# Reshaping a minibinder against a helix-turn-helix DNA binding domain protein

The binder covered a largely helical surface of its target, a helix-turn-helix DNA binding domain protein, where hydrophobic patches lay among charged side chains and beside a loop. The 81-residue minibinder met this surface with two helices and their neighboring loops.

Target sequence: MTATYEQVIAALRAAEERETKAARKRLTLFALESVATDGFPRVSAYTVDALVGRGLIEPVPGDKTPRYQLTAEGRIMLHANPAESEPGDKLVLFGGL

Starting binder: MSKEEYGDKLELEIAEIKLRKFRKILKVAKAFPNSPVKKIYRSDKKELLTYFEEILKNPYYSPKVKEKVREFYEEVKNAPN

Folding the sequences together gives this model.
């Protein structure tokens, strides 16, 4: 036996982070594009809170509906990655990992 | 695929990866029952249940995706403490 339970847990957490990274980036860009289109992120409140905390979206001031707008940083990220915000066979490799 | 289906598929992919990790952590907790791993397992269980609950509350995800995530949620909820 060459690994402790701490090493095993750390490896499992690192693997989750690594395995979810591409999908989390694509989900971020999906949400940013959705906000840019009509102000609705169309993702869970968990993800919305993360995007707000990262400074990528913000609530529309004075709006009673739950609408958001892109921050400057959110616009920069979206425009730097235009092909990854939309579905398509060439852009989506779910089974190719 | 439609824009709504794409968001659904991405969230489901992330949910599946998180569930697989949970199953592995559960296995580790069973292998070392008198270790601090049990506390780690309980914390990860609670966090994952919260994560799935937030997906299930989202009005924009399809019923098909929510049905699948509800199955994941029940598996985690019913896992040993």
């Amino acid at each position: 036996m060459t690994a402790t339970y701490e090493q095993v847990i750390a490896a499992l957490r690192a693997a989750e982070e690594r395995e979810t990274k591409a999908a989390r980036k694509r989900l971020t860009l999906f949400a940013l594009e959705s906000v840019a289109t009509d102000g609705f992120p169309r993702v869970s409140a968990y993800t919305v809170d993360a995007l707000v905390g990262r400074g990528l979206i913000e609530p529309v001031p004075g709006d009673k509906t739950p609408r958001y707008q892109l921050t400057a940083e959110g616009r920069i990220m979206l425009h730097a990655n235009p092909a990854e915000s939309e579905p398509g066979d060439k852009l989506v490799l779910f089974g190719g990992l | 695929m439609s824009k709504e289906e794409y968001g659904d598929k991405l969230e489901l992919e992330i949910a599946e990866i998180k569930l697989r990790k949970f199953r592995k952590i559960l296995k580790v907790a069973k292998a070392f029952p008198n270790s601090p791993v049990k506390k780690i397992y309980r914390s990860d269980k609670k966090e994952l249940l919260t994560y799935f609950e937030e997906i299930l509350k989202n009005p924009y995800y399809s019923p098909k995706v929510k049905e699948k995530v509800r199955e994941f949620y029940e598996e985690v909820k019913n896992a040993p403490n």

No experiment stands behind the structures or binding outcomes described here; all are predictions. Each candidate was made from the parent, meaning the best design so far.

## 1. Positions 18 and 61

With K to P at position 18 and Y to F at position 61, predicted binding improved. In the binder's first helix, proline gave up a salt bridge to target E16. In a binder loop, F61 settled against target Y46, whereas the tyrosine had only grazed the target. Better aromatic packing may have outweighed the lost charge pair, but neither replacement was tested alone. This candidate became the parent.

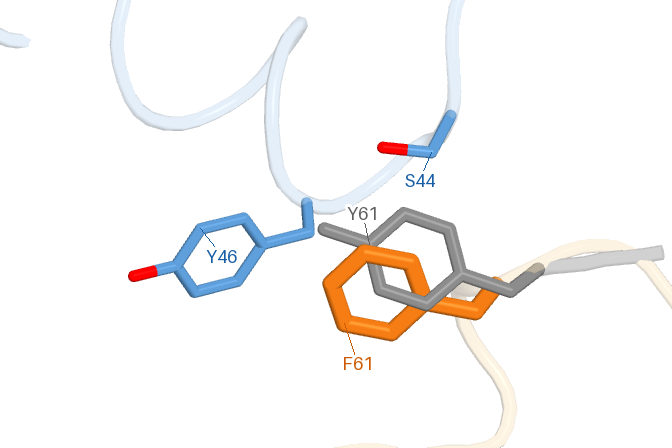
Y to F at position 61 beside target S44 and Y46, with the old side chain gray, the new one orange and target residues blue. The close-ups each come from a single predicted structure, whose polar contacts are dashed; a bond that most other predictions lack is treated as absent in the text.

## 2. Positions 18 and 35

In the presence of P to N at position 18 and S to K at position 35, modelled binding appeared greatly diminished. Binder loop residue S35 had rested on target Y5, but neither new side chain held a steady contact. Binder K21 also lost its packing on target L12 and its salt bridge to E16. These losses plausibly mattered, though either replacement could have been responsible. The parent was kept.

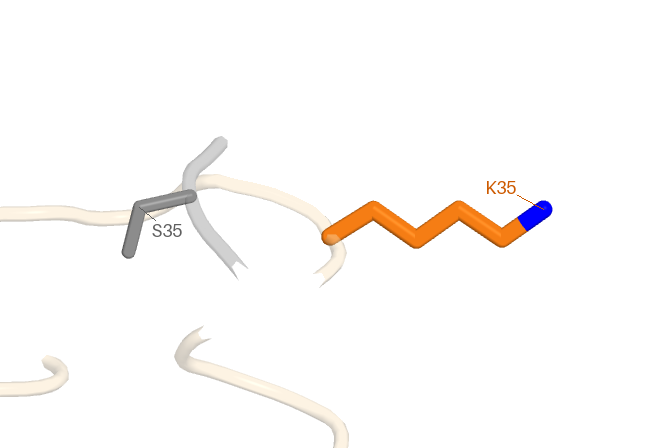
S to K at position 35, with no target residue near enough to draw.

## 3. Position 6

Y to R at position 6 made for an essentially unchanged binder in the prediction, and the parent stayed. Both side chains lay against target F30 from the first helix, suggesting that arginine's long stem could stand in for the ring.

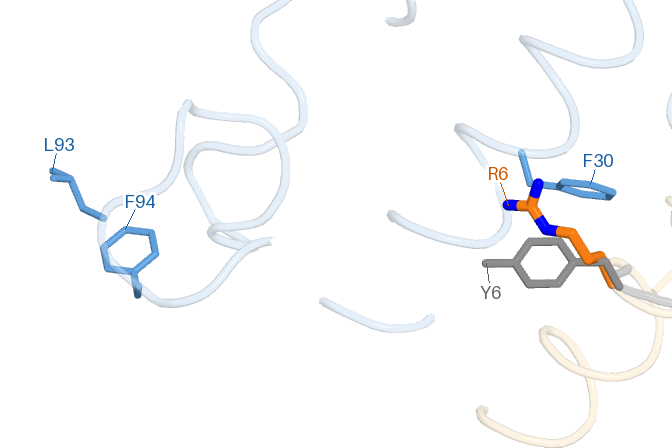
Y to R at position 6, with target F30, L93 and F94.

## 4. Positions 20 and 58

When R to Q at position 20 and N to D at position 58 were introduced, computed binding was left much the same. Glutamine dropped the first helix's salt bridge to target E19, while binder loop residue D58 met target A45 and hydrogen-bonded to the backbone of Y46. Binder Y60 lost its backbone bond to target A45. Gains and losses may have cancelled, and neither replacement was retained.

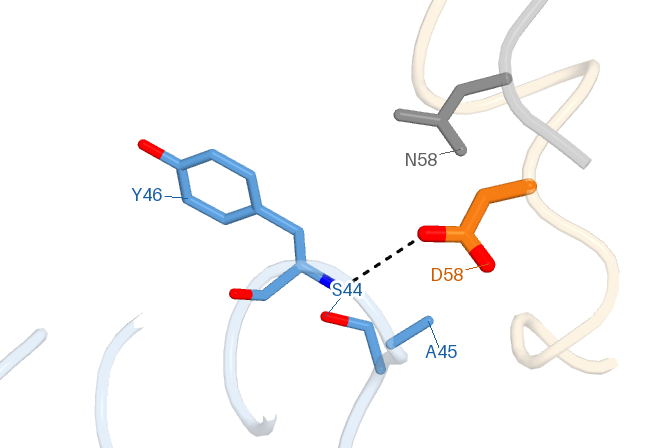
N to D at position 58, with target S44, A45 and Y46.

## 5. Positions 25 and 40

For the candidate with I to L at position 25 and I to Y at position 40, predicted binding persisted largely unchanged. Leucine loosened the first helix's contact with target I9, while tyrosine, on the second helix, reached target R13 as well as I9. The parent remained.

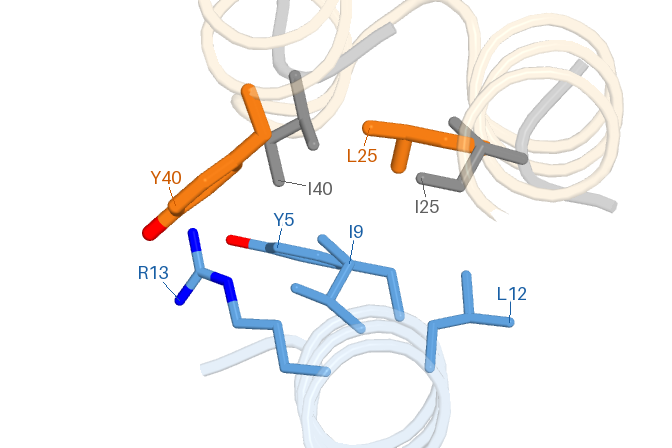
I to Y at position 40 and I to L at position 25, with target Y5, I9, L12 and R13.

## 6. Position 37

With V to T at position 37, modelled binding appeared unaffected, so valine stayed. Both side chains leaned on target Y5 from the second helix, and their similar branched shapes probably made the added hydroxyl tolerable.

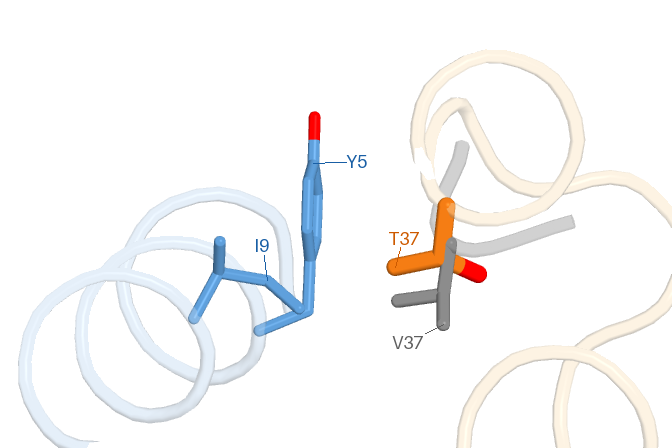
V to T at position 37, with target Y5 and I9.

## 7. Position 44

D to E at position 44 made for a binder of about equal predicted strength. The longer glutamate reached from the second helix to form a salt bridge with target R13, where the parent's aspartate had no lasting contact. Exposed charge pairs often gain little over contact with water, which may explain the result. Aspartate stayed.

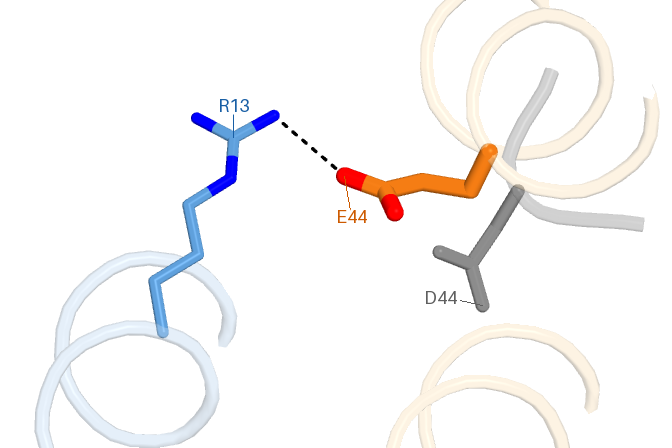
D to E at position 44, with target R13.

## 8. Position 21

When K to R at position 21 entered the parent's first helix, expected binding was left essentially unchanged. Arginine preserved the packing on target L12 and the salt bridge to E16. It also touched target R13, where repulsion between like charges may have offset the added contact. Lysine was kept.

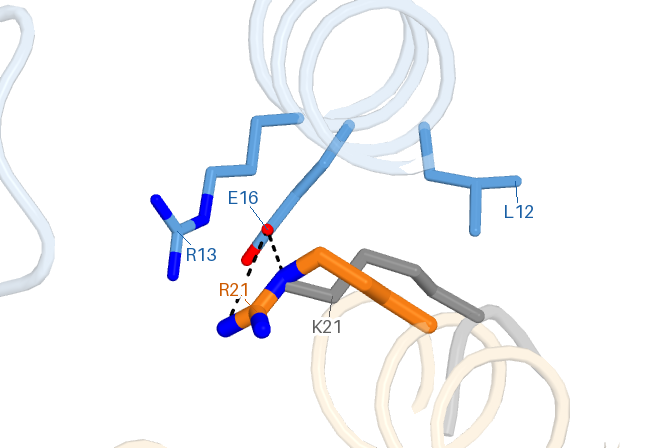
K to R at position 21, with target L12, R13 and E16.

## 9. Positions 3 and 24

For the candidate with K to F at both positions 3 and 24, predicted binding deteriorated. Both sat in the first helix. Binder F3 removed a positive charge near target R42 and spread onto F30 and S34, while binder F24 kept lysine's contact with target L12. These seemingly favorable contacts did not explain the decline, although binder E11 did lose its packing against target S44. Both replacements were discarded.

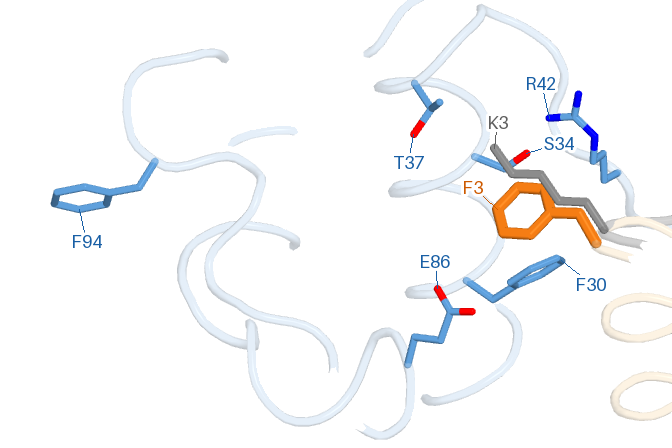
K to F at position 3, with target residues including F30, S34 and R42.

## 10. Positions 6 and 32

In the presence of Y to R at position 6 and F to Y at position 32, computed binding appeared unaffected. Arginine again lay against target F30, and the new tyrosine in the binder's loop preserved the ring contact with target Y5. The parent stood.

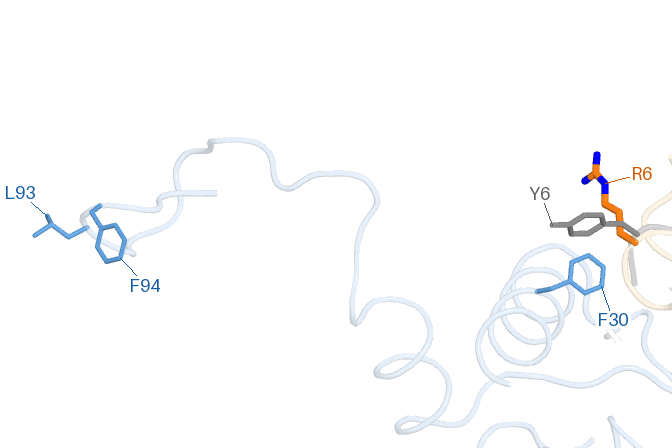
Y to R at position 6, with target F30, L93 and F94.

## 11. Position 3

K to P at position 3 made for a binder predicted to match the parent, and it was not adopted. Proline, near the start of the first helix, still touched target R42 but carried no charge. The lysine's repulsion therefore seemed a minor burden.

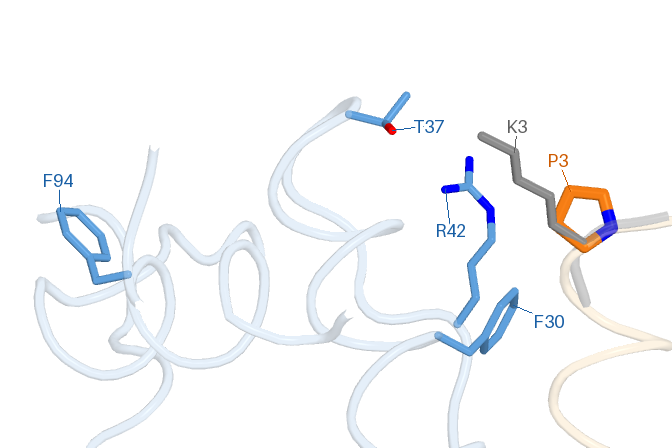
K to P at position 3, with target F30, T37, R42 and F94.

## 12. Positions 10 and 14

When L to D at position 10 and I to T at position 14 were introduced, predicted binding was severely weakened. On the binder's first helix, L10 had covered target L27 and F30, and I14 had covered target A23, R24 and L27. Aspartate retained only L27, and threonine scarcely reached its neighbors. Binder K3 and E4 also lost their packing on target R42. Putting smaller, polar groups against this largely hydrophobic patch was the likely cause, though their shares could not be separated. The parent was kept.

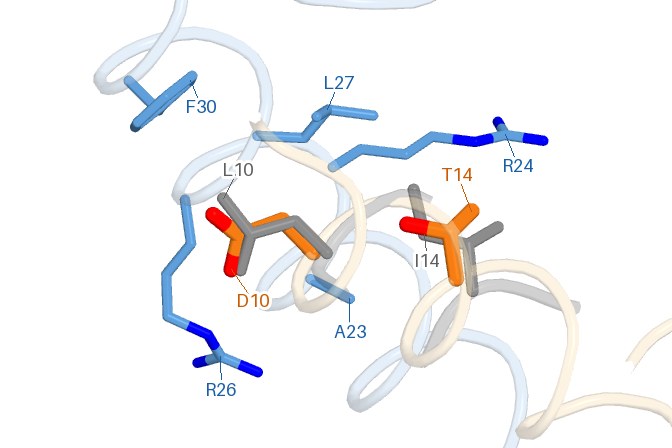
I to T at position 14 and L to D at position 10, with target A23, R24, R26, L27 and F30.

## 13. Position 15

With A to I at position 15, modelled binding persisted about unchanged, and alanine stayed. Neither side chain engaged the target steadily from this spot in the first helix, so the extra bulk apparently had nothing to grip.

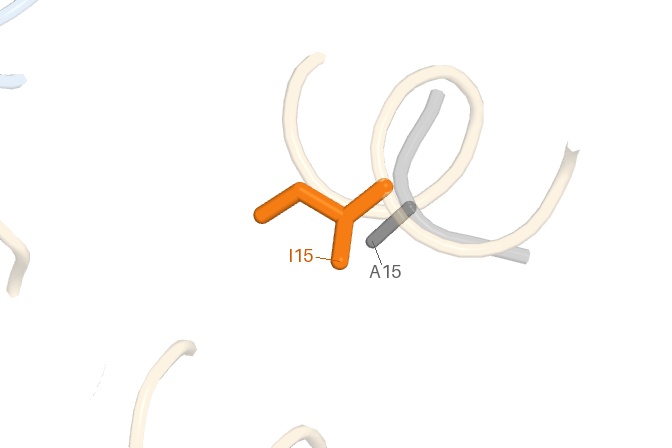
A to I at position 15, with no target residue near enough to draw.

## 14. Position 32

With F to Y at position 32 alone, computed binding appeared unaffected. This time the ring left target Y5 and merely brushed A3, while binder L10 gained contact with target R26. That particular ring pairing thus seemed dispensable. The parent remained.

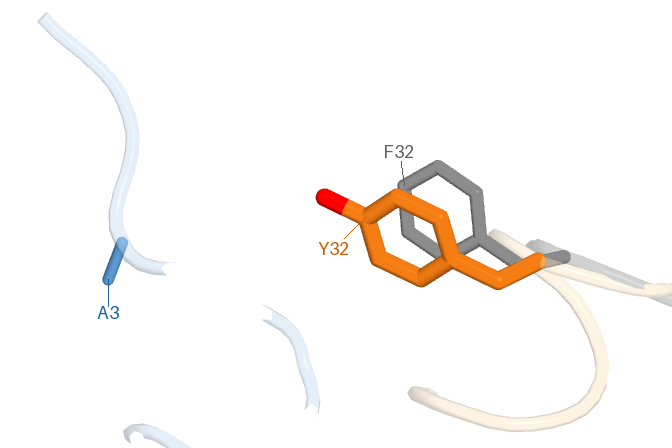
F to Y at position 32, with target A3.

## 15. Position 60

Y to A at position 60 made for a better predicted binder. In the binder's loop, tyrosine had rested on target A45 and Y46, with a backbone-to-backbone hydrogen bond to A45. Alanine preserved these contacts and extended the backbone bonding to Y46. The smaller side chain probably let the main chains fit together more closely. This candidate became the parent.

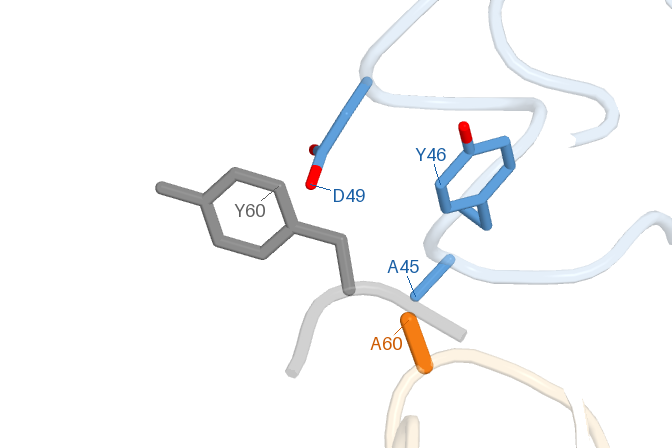
Y to A at position 60, with target A45, Y46 and D49.

## 16. Position 3

When K to L at position 3 was introduced, predicted binding was left essentially unchanged. Leucine kept the contact with target R42, removed the like charge and reached target F30, apparently to little effect. It was not carried forward.

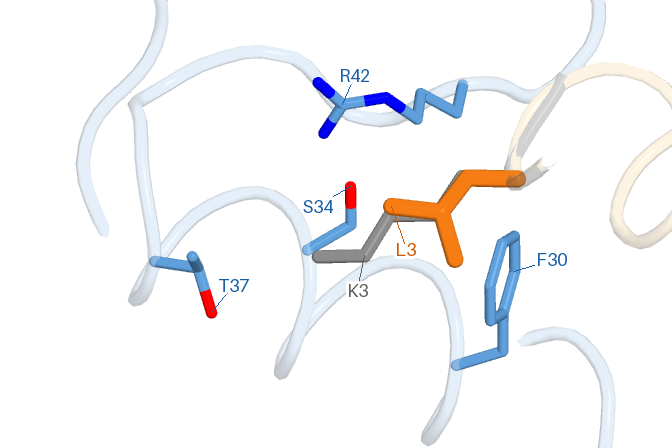
K to L at position 3, with target F30, S34, T37 and R42.

## What the target wanted

The best design was candidate 15, which outranked the start in predicted binding and had a confidently modelled interface. It carried K to P at position 18, Y to A at position 60 and Y to F at position 61.

Final binder: MSKEEYGDKLELEIAEIPLRKFRKILKVAKAFPNSPVKKIYRSDKKELLTYFEEILKNPAFSPKVKEKVREFYEEVKNAPN

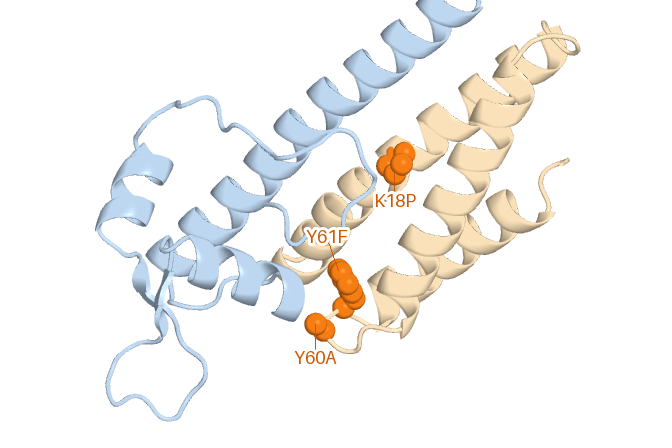
The final complex, with the target pale blue, the binder pale orange and side chains that differ from the start as orange spheres.

The predictions favored hydrophobic side chains at binder positions 10 and 14, over target A23, L27 and F30. They also favored a small residue at position 60, its backbone paired with target A45 and Y46. Next to it, binder F61 lay against target Y46 and F94, though its benefit was never separated from that of binder P18. Farther along the interface, either lysine or arginine at position 21 suited target L12 and E16, while binder S35, P36 and V37 gathered around target Y5.

The combinations to avoid, by these predictions, were aspartate at binder position 10 with threonine at 14, asparagine at 18 with lysine at 35, and, less severely, phenylalanines at 3 and 24. Extra side-chain contacts at positions 3, 21 and 44 brought no clear computed gain.